# Designing a minibinder for a dipteran galectin

The target is a galectin from Diptera, possibly one domain of the protein: MTERPFYAVLPQQLRFNDEIVLKGKIKDDAVVFSVNFCLESSTTPSYIAYHFKTIFTVDRDVGVIQNHKNYAWGEETVSSNTWCDGPGEEFILTFLFTNRDITVYTDDDNRCFQYKYDHQLDIADIKTVQIWDDLDYITEVIFRYKHPSQNSV

The starting binder has 94 residues: DEDEDEDEDEDEEYEEIKIKDIKIKPYKFPQFGQVLLLPPNLSDENIEIALELIYEFLENGDKVVVYTSEENKKVIKEAFKDYEEENGVELKFL

Backbone model:
């Protein structure tokens, strides 16, 4: 059985200190769940500024994998799953794009994860957010911009 | 307390574009179609990204379901009207 990703197009370019909030529910039988910030309109992206992957294993010490894709995947950052208790959870995930890193908050506003930018992947080039794998549903998507877009015609 | 000209730095004012009260289930077999969320207030560049995605889905043989604003719906319907007729496909909107 093949899962279809959730796709959303960003309304405007991201700038430092902008945030993207995703609210939804993970499947009751989830094995893996990932959020991807992609630089292209492609369904098979070669450029992913940030890949946030949760794996539901018995060993919570290896429950989150962070990476980027610059044509090839970079080196994984592996950490504990400190953000959710397991499959079937409703979630609120906030992704903050600071001037130094991508920071992930949970619904209790803790900074759970940080990931340094790849030198060649500019956050201003992120075009879509995609949720892969065991997403049950999305209930809310929020784009928080520190400054309005300069997108006059 | 209201000399608020100095408060602007603490909890930075954001412009929010919020899509809520939805229940989008992308968990589908291929025959149900590809769902795409397009928020309101898309920049000109990002409307083009959306059109490119829709074209890619349709070229792959997918049915496409678009969740979007009425303004975007009009733009997308106009952009794809000839494609739909020539290829015998119909975009669906939520």
């Amino acid at each position: 059985m093949t899962e279809r990703p959730f796709y959303a197009v960003l309304p405007q370019q991201l700038r430092f200190n902008d945030e993207i909030v995703l609210k939804g529910k993970i499947k009751d039988d989830a094995v893996v769940f990932s959020v991807n910030f992609c630089l292209e309109s492609s369904t098979t992206p070669s450029y992913i500024a940030y890949h946030f992957k949760t794996i539901f294993t018995v060993d919570r010490d290896v429950g989150v994998i962070q990476n980027h894709k610059n044509y090839a995947w970079g080196e994984e950052t592996v950490s504990s799953n400190t953000w959710c208790d397991g499959p079937g959870e409703e979630f609120i995930l906030t992704f903050l794009f600071t001037n130094r890193d991508i920071t992930v908050y949970t619904d209790d506003d803790n900074r759970c994860f940080q990931y340094k930018y790849d030198h060649q992947l500019d956050i201003a080039d992120i075009k879509t957010v995609q949720i892969w794998d065991d997403l049950d549903y999305i209930t809310e998507v929020i784009f928080r911009y520190k400054h309005p877009s300069q997108n006059s015609v | 307390d209201e000399d608020e000209d100095e408060d602007e730095d603490e909890d930075e004012e954001y412009e929010e574009i919020k899509i809520k009260d939805i229940k989008i289930k992308p968990y589908k077999f291929p025959q149900f179609g590809q769902v795409l969320l397009l928020p309101p207030n898309l920049s000109d560049e990002n409307i083009e990204i959306a059109l490119e995605l829709i074209y890619e889905f349709l070229e792959n043989g997918d049915k496409v379901v678009v969740y979007t604003s009425e303004e975007n719906k009009k733009v997308i319907k106009e952009a794809f009207k000839d494609y739909e007729e020539e290829n015998g496909v119909e975009l669906k909107f939520l």

The site includes the target's strands around F6–V9 and D136–K146, with nearby loops bearing P11, S41–T43 and other residues. The binder meets it with two strands, two helices and their connecting loops. None of these binders has been made or assayed, so structures and outcomes alike are computed. Each design is built on and compared with the reference, the best binder so far.

## 1. E13→D + K25→R + P39→V + F57→Y

Binder P39 rests against target V9, P11 and F143, and F57 against target Y7 and T43. K25 lies on target Y137, while E13 grazes target Y145 and K146. How do these replacements fare together?

They are predicted to weaken binding. R25 adds a salt bridge to target D136, and Y57 hydrogen-bonds to target Y7 and the R4 backbone. But V39 only brushes target V9, and D13 remains marginal. Losing proline's fit may outweigh the new polar bonds, though no replacement is isolated.

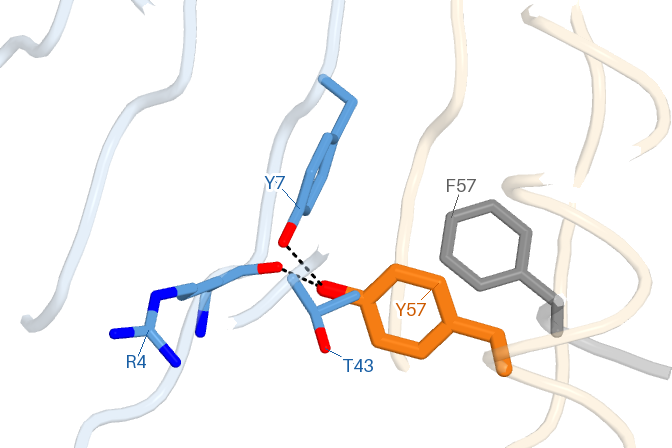
F57→Y beside target R4, Y7 and T43, with the old side chain gray, the new one orange and target residues blue. Throughout, dashed lines are the polar contacts of just the one model drawn; the description keeps to bonds found in a majority of the models.

## 2. P39→W

What happens when tryptophan replaces the binder's proline against target V9, P11 and F143?

Predicted binding is far weaker, and the model finds no reliable placement for the binder. The spot probably suits a compact ring that also constrains the loop.

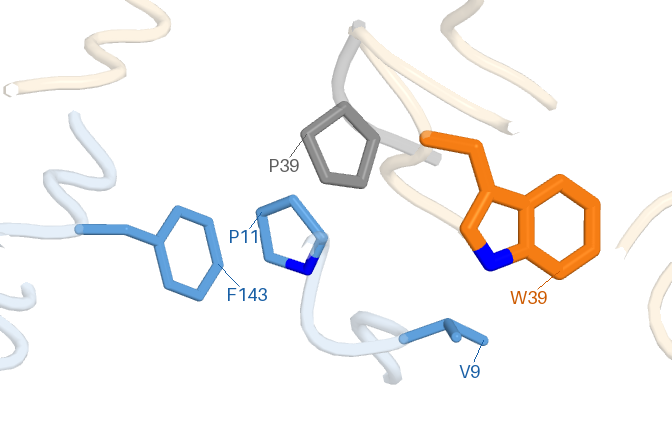
P39→W with target V9, P11 and F143.

## 3. N46→Y

Binder N46, in the second helix, hydrogen-bonds to the backbone of target L10. What does an aromatic ring do here?

It is predicted to strengthen binding, and this design becomes the reference. Y46 lies against target V9 through Q13 and K127, and hydrogen-bonds to the target's I126 backbone. Tyrosine likely helps by covering surface that asparagine cannot reach while still offering a polar tip.

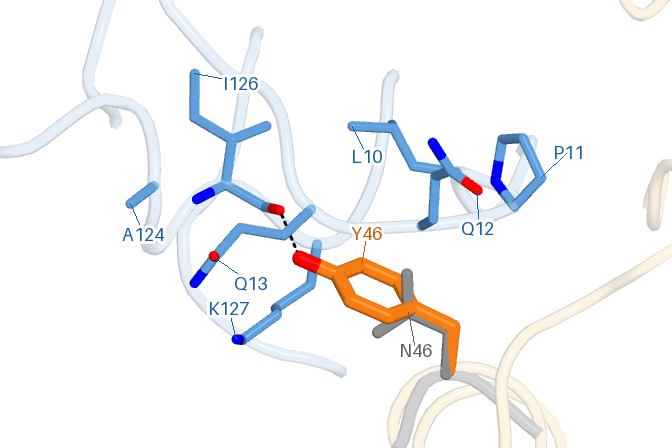
N46→Y among target L10–Q13, I126 and K127.

## 4. I17→V + F29→H + L37→S + Y46→N

Besides reverting Y46, this design changes I17, which touches target P11, and L37, which touches target F6 and A8. Both also pair with the target backbone, whereas F29 only skims target R4. What follows?

The result is a far poorer predicted binder, and its pose shifts. V17 loses target P11, S37 loses target A8 and its strand pairing, and H29 has no lasting contact. N46 makes just a hydrogen bond to the target's P11 backbone. Giving up tyrosine probably accounts for part of the loss.

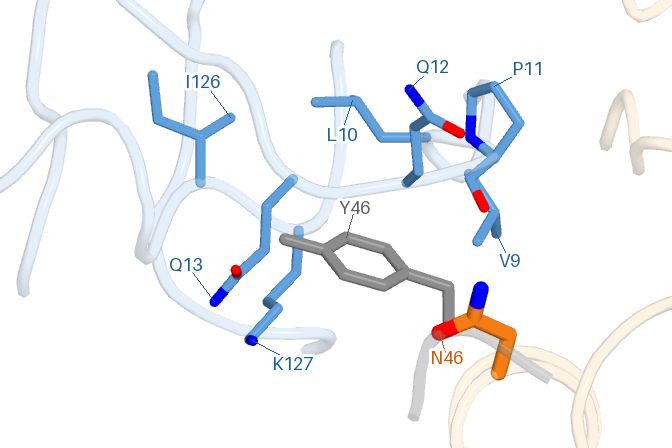
Y46→N near target V9–Q13, I126 and K127.

## 5. L53→N

Binder L53 sits against target Y7 and S41. How does a polar side chain of similar size compare?

It is predicted to weaken binding greatly. N53 keeps both neighbors and even hydrogen-bonds to target Y7, but binder I22 and P26 lose packing elsewhere. Burying an amide may cost more than its bond returns, and asparagine favors helices less than leucine does.

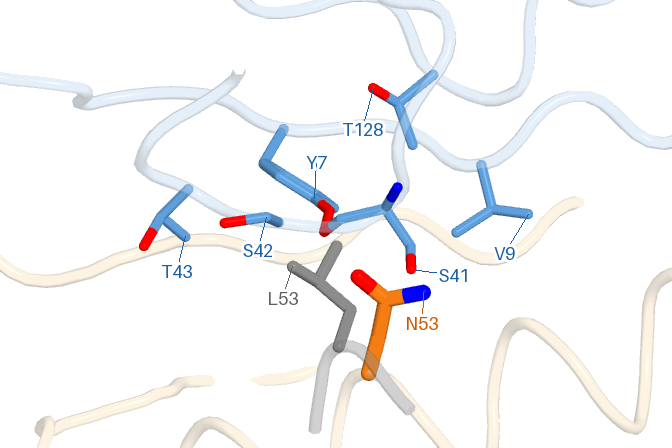
L53→N near target Y7, V9 and S41–T43.

## 6. E8→K

E8, in the binder's acidic tail, has no lasting contact with the target. Does reversing its charge matter?

Predicted binding is essentially unchanged, and the reference stays. K8 also makes no stable contact, which likely explains the indifference.

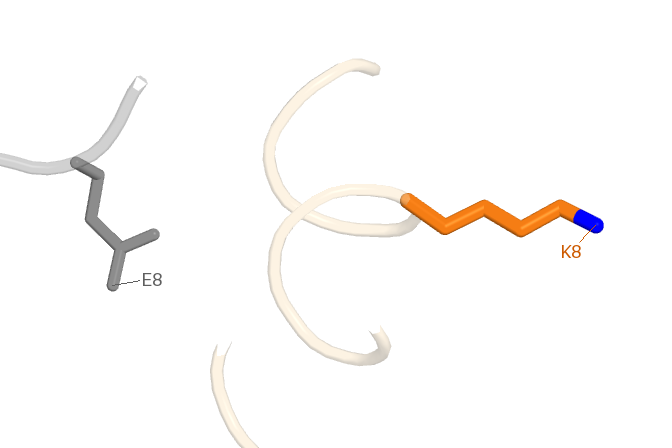
E8→K, with the old binder laid onto the new pose and no target residue close enough to draw.

## 7. E13→T + E15→Q + I22→L + E45→V

Binder E13 grazes target H147, and E15 pairs with the backbone of target Y145. I22 touches target I138 and pairs with target T139, while E45 forms a salt bridge with target K127. What is the net effect?

Predicted binding stays about level, so nothing is carried forward. T13, Q15 and L22 preserve the old contacts, but V45 leaves the interface. The salt bridge seems dispensable here, although new packing by binder I17, I19 and V35 could mask its loss.

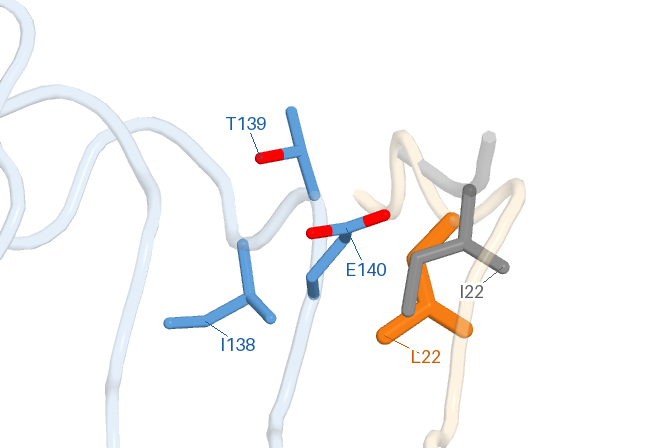
I22→L beside target I138, T139 and E140.

## 8. K25→R + F29→H + Q34→P + E56→D

Binder K25 lies on target Y137, and F29 skims target R4. Q34 touches target Y7 and hydrogen-bonds to the target's P5 backbone, while E56 touches target S42 and hydrogen-bonds to target T43. How does this set compare?

It gives a better predicted binder and the new reference. R25 adds a salt bridge to target D136, D56 keeps the bonds to target T43, and H29 makes no lasting contact. P34 settles against target P5 and Y7, and binder V35 gains backbone bonds to both. Proline may hold the strand's entrance in a pairing shape, but the credit cannot be divided.

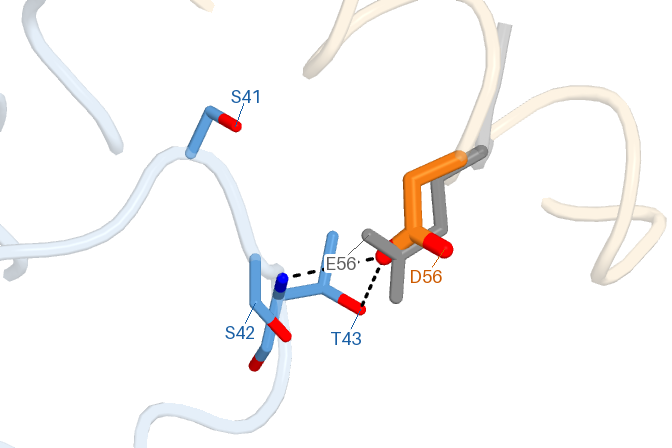
E56→D beside target S41, S42 and T43.

## 9. L37→A + F93→Y

Binder L37 touches target F6 and A8 and pairs with the backbone of target Y7 and V9. F93 is off the interface. What do these replacements do?

Together they are predicted to strengthen binding, and both enter the reference. A37 gives up target A8 but keeps F6 and the pairing, while Y93 stays off the interface. Binder I17, I19 and I22 gain packing, perhaps because alanine lets them settle closer. Small size alone is no guarantee, since the design with serine lost the pairing.

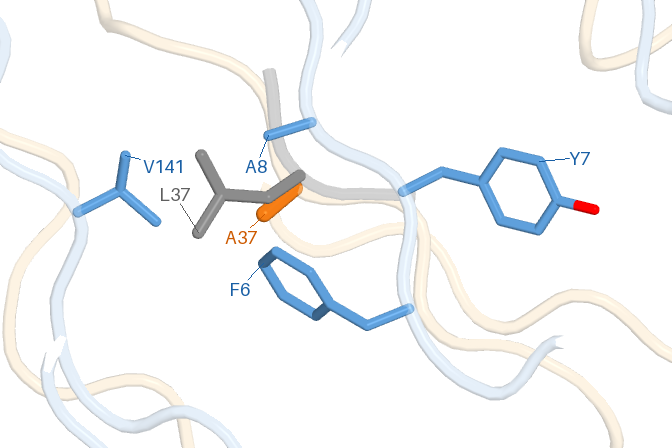
L37→A near target F6, Y7, A8 and V141.

## 10. F57→Q

The ring of binder F57 rests on target Y7 and T43. Can glutamine stand in for it?

This is a far poorer predicted binder. Q57 touches the same residues, though binder D56 loses its packing on target T43. A flexible amide probably matches the target's tyrosine less well than a nonpolar ring does.

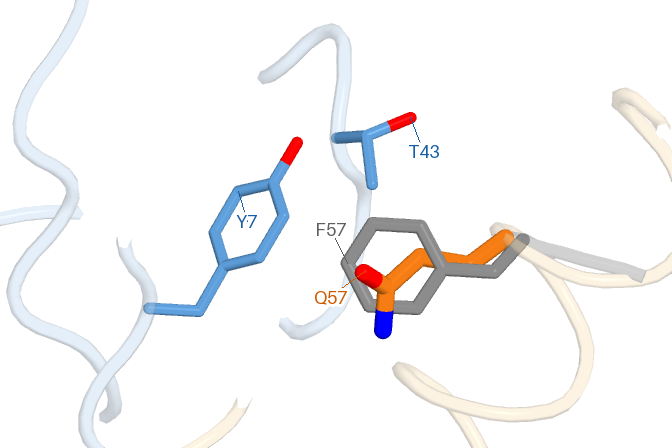
F57→Q against target Y7 and T43.

## 11. E13→M + L42→Y

In the current reference, binder E13 makes a backbone hydrogen bond with target H147, and L42 touches target P11. What comes of changing both?

Predicted binding falls sharply. M13 loses its contact, while Y42 keeps target P11 and adds packing and a hydrogen bond at target V9. The lost backbone bond may contribute, but the contacts do not explain so large a drop.

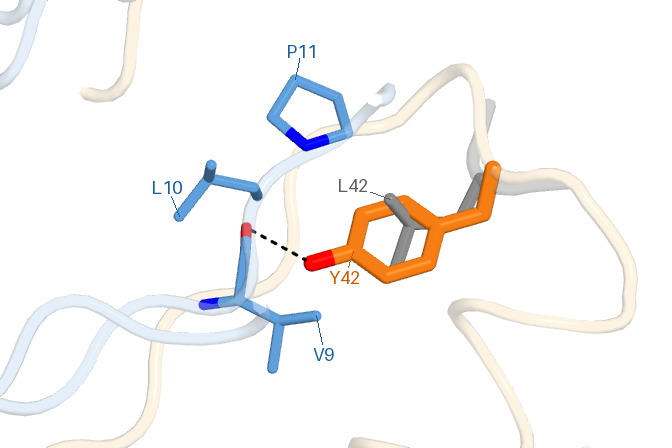
L42→Y beside target V9, L10 and P11.

## 12. I17→A + I24→T + Y46→R + L53→P

Binder I17 touches target P11 and Y145 and pairs with target F143, while I24 grazes target Y137. Y46 covers target V9–Q12, and L53 meets target S41 and S42. How does the interface respond?

The replacements are predicted to weaken binding greatly, and the pose moves. A17 loses its contacts, and the binder's strand slips, bringing I22 to target F143 and T24 to target V141. R46 and P53 stay near their old partners. The lost isoleucine anchor and a proline within a helix are both plausible causes.

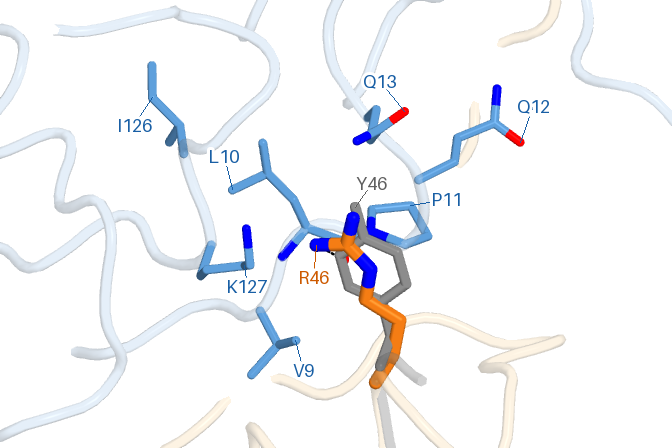
Y46→R near target V9–Q13, I126 and K127.

## 13. E16→W + G33→L

Binder E16 lies on target I142 and R144, forming a salt bridge with the arginine. G33 has no lasting contact. What does added bulk do?

It makes a poorer predicted binder. W16 keeps the packing but cannot form the salt bridge, L33 finds no partner, and binder P34 loses target Y7. Either the missing charge or a loop strained without glycine could be responsible.

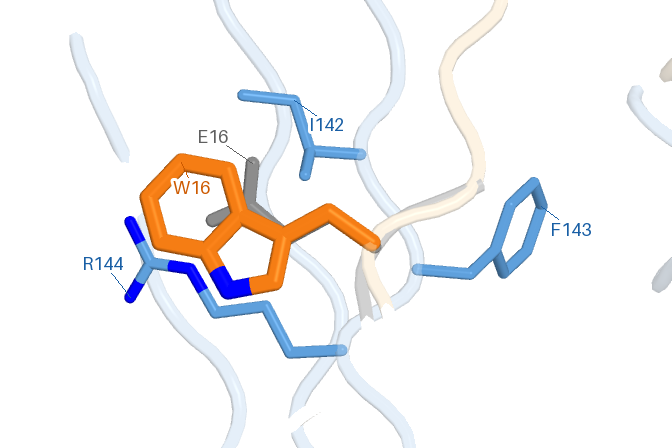
E16→W beside target I142, F143 and R144.

## 14. Y27→V + A50→I

Binder Y27 rests on target D136, and A50 just reaches target V9. How do two branched side chains fare?

Predicted binding is much weaker, with no dependable pose from which to read contacts. Isoleucine may crowd the second helix against the target, or valine may remove support from the first.

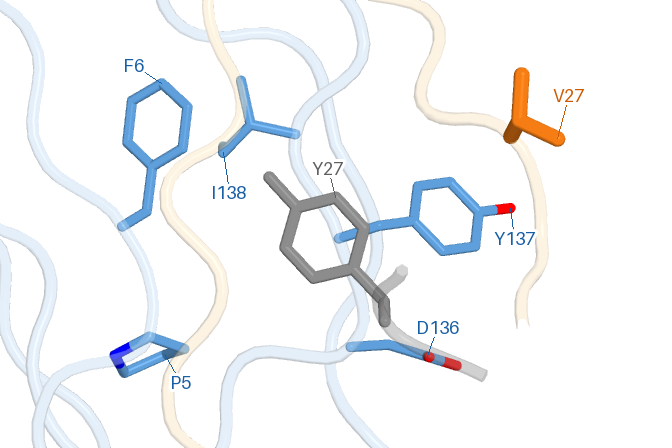
Y27→V laid onto the reference's pose, near target P5, F6 and D136–I138.

## 15. E15→I + E16→Q + I17→L + L38→F

Binder E15 and I17 pair with target Y145 and F143, and I17 also touches target P11 and Y145. E16 forms its salt bridge with target R144, and L38 touches target V9. What does this combination do?

It is predicted to weaken binding severely. I15 and L17 lose their backbone bonds, Q16 retains only target I142, and F38 still touches target V9. Disrupted pairing along the first strand is the likeliest cause, though no single replacement can be blamed.

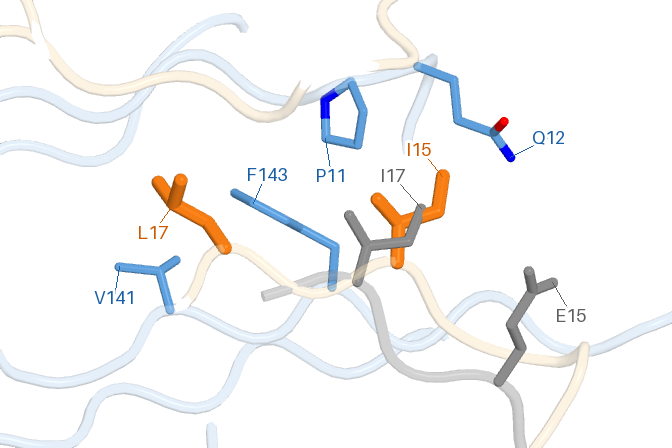
I17→L and E15→I near target P11, Q12, V141 and F143, with the old binder laid onto the new pose.

## What the predictions favor

Design 9 is the best overall, a far better predicted binder than the start, with a confidently modelled interface. It carries K25→R + F29→H + Q34→P + L37→A + N46→Y + E56→D + F93→Y.

Its sequence is: DEDEDEDEDEDEEYEEIKIKDIKIRPYKHPQFGPVLALPPNLSDEYIEIALELIYDFLENGDKVVVYTSEENKKVIKEAFKDYEEENGVELKYL

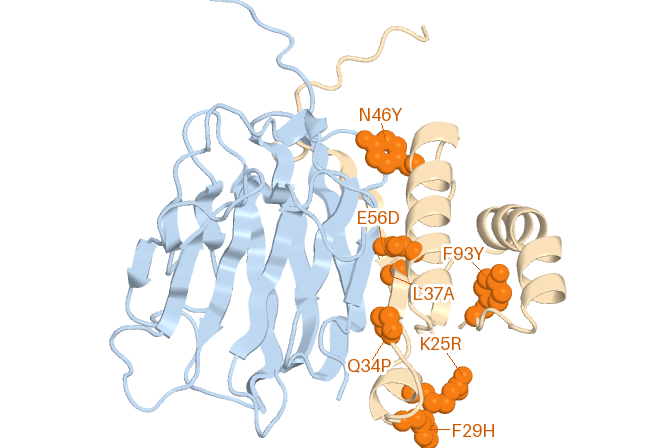
The final complex, with the target pale blue, the binder pale orange and side chains that differ from the start as orange spheres.

The predictions favor a binder that pairs with two target strands: binder residues 13–22 along target T139–H147, and binder V35 and A37 along target P5–V9. Isoleucine at binder position 17 and glutamate at 16, facing target R144, appear to suit the first pairing. P34 and A37 accompany the second, though all this evidence comes from combined replacements.

The clearest side-chain preferences are a compact proline at binder position 39 and tyrosine at 46, both over target V9 and P11, then leucine at 53 by target S41 and phenylalanine at 57 on target Y7. Binder D56 supplies hydrogen bonds to target T43, while the charge at position 8 seems to matter little.

The models argue against bulk at binder position 39, polar amides at 53 or 57, and changes that loosen the strand pairing. An extra hydrogen bond is no reason to give up a well-fitted nonpolar side chain.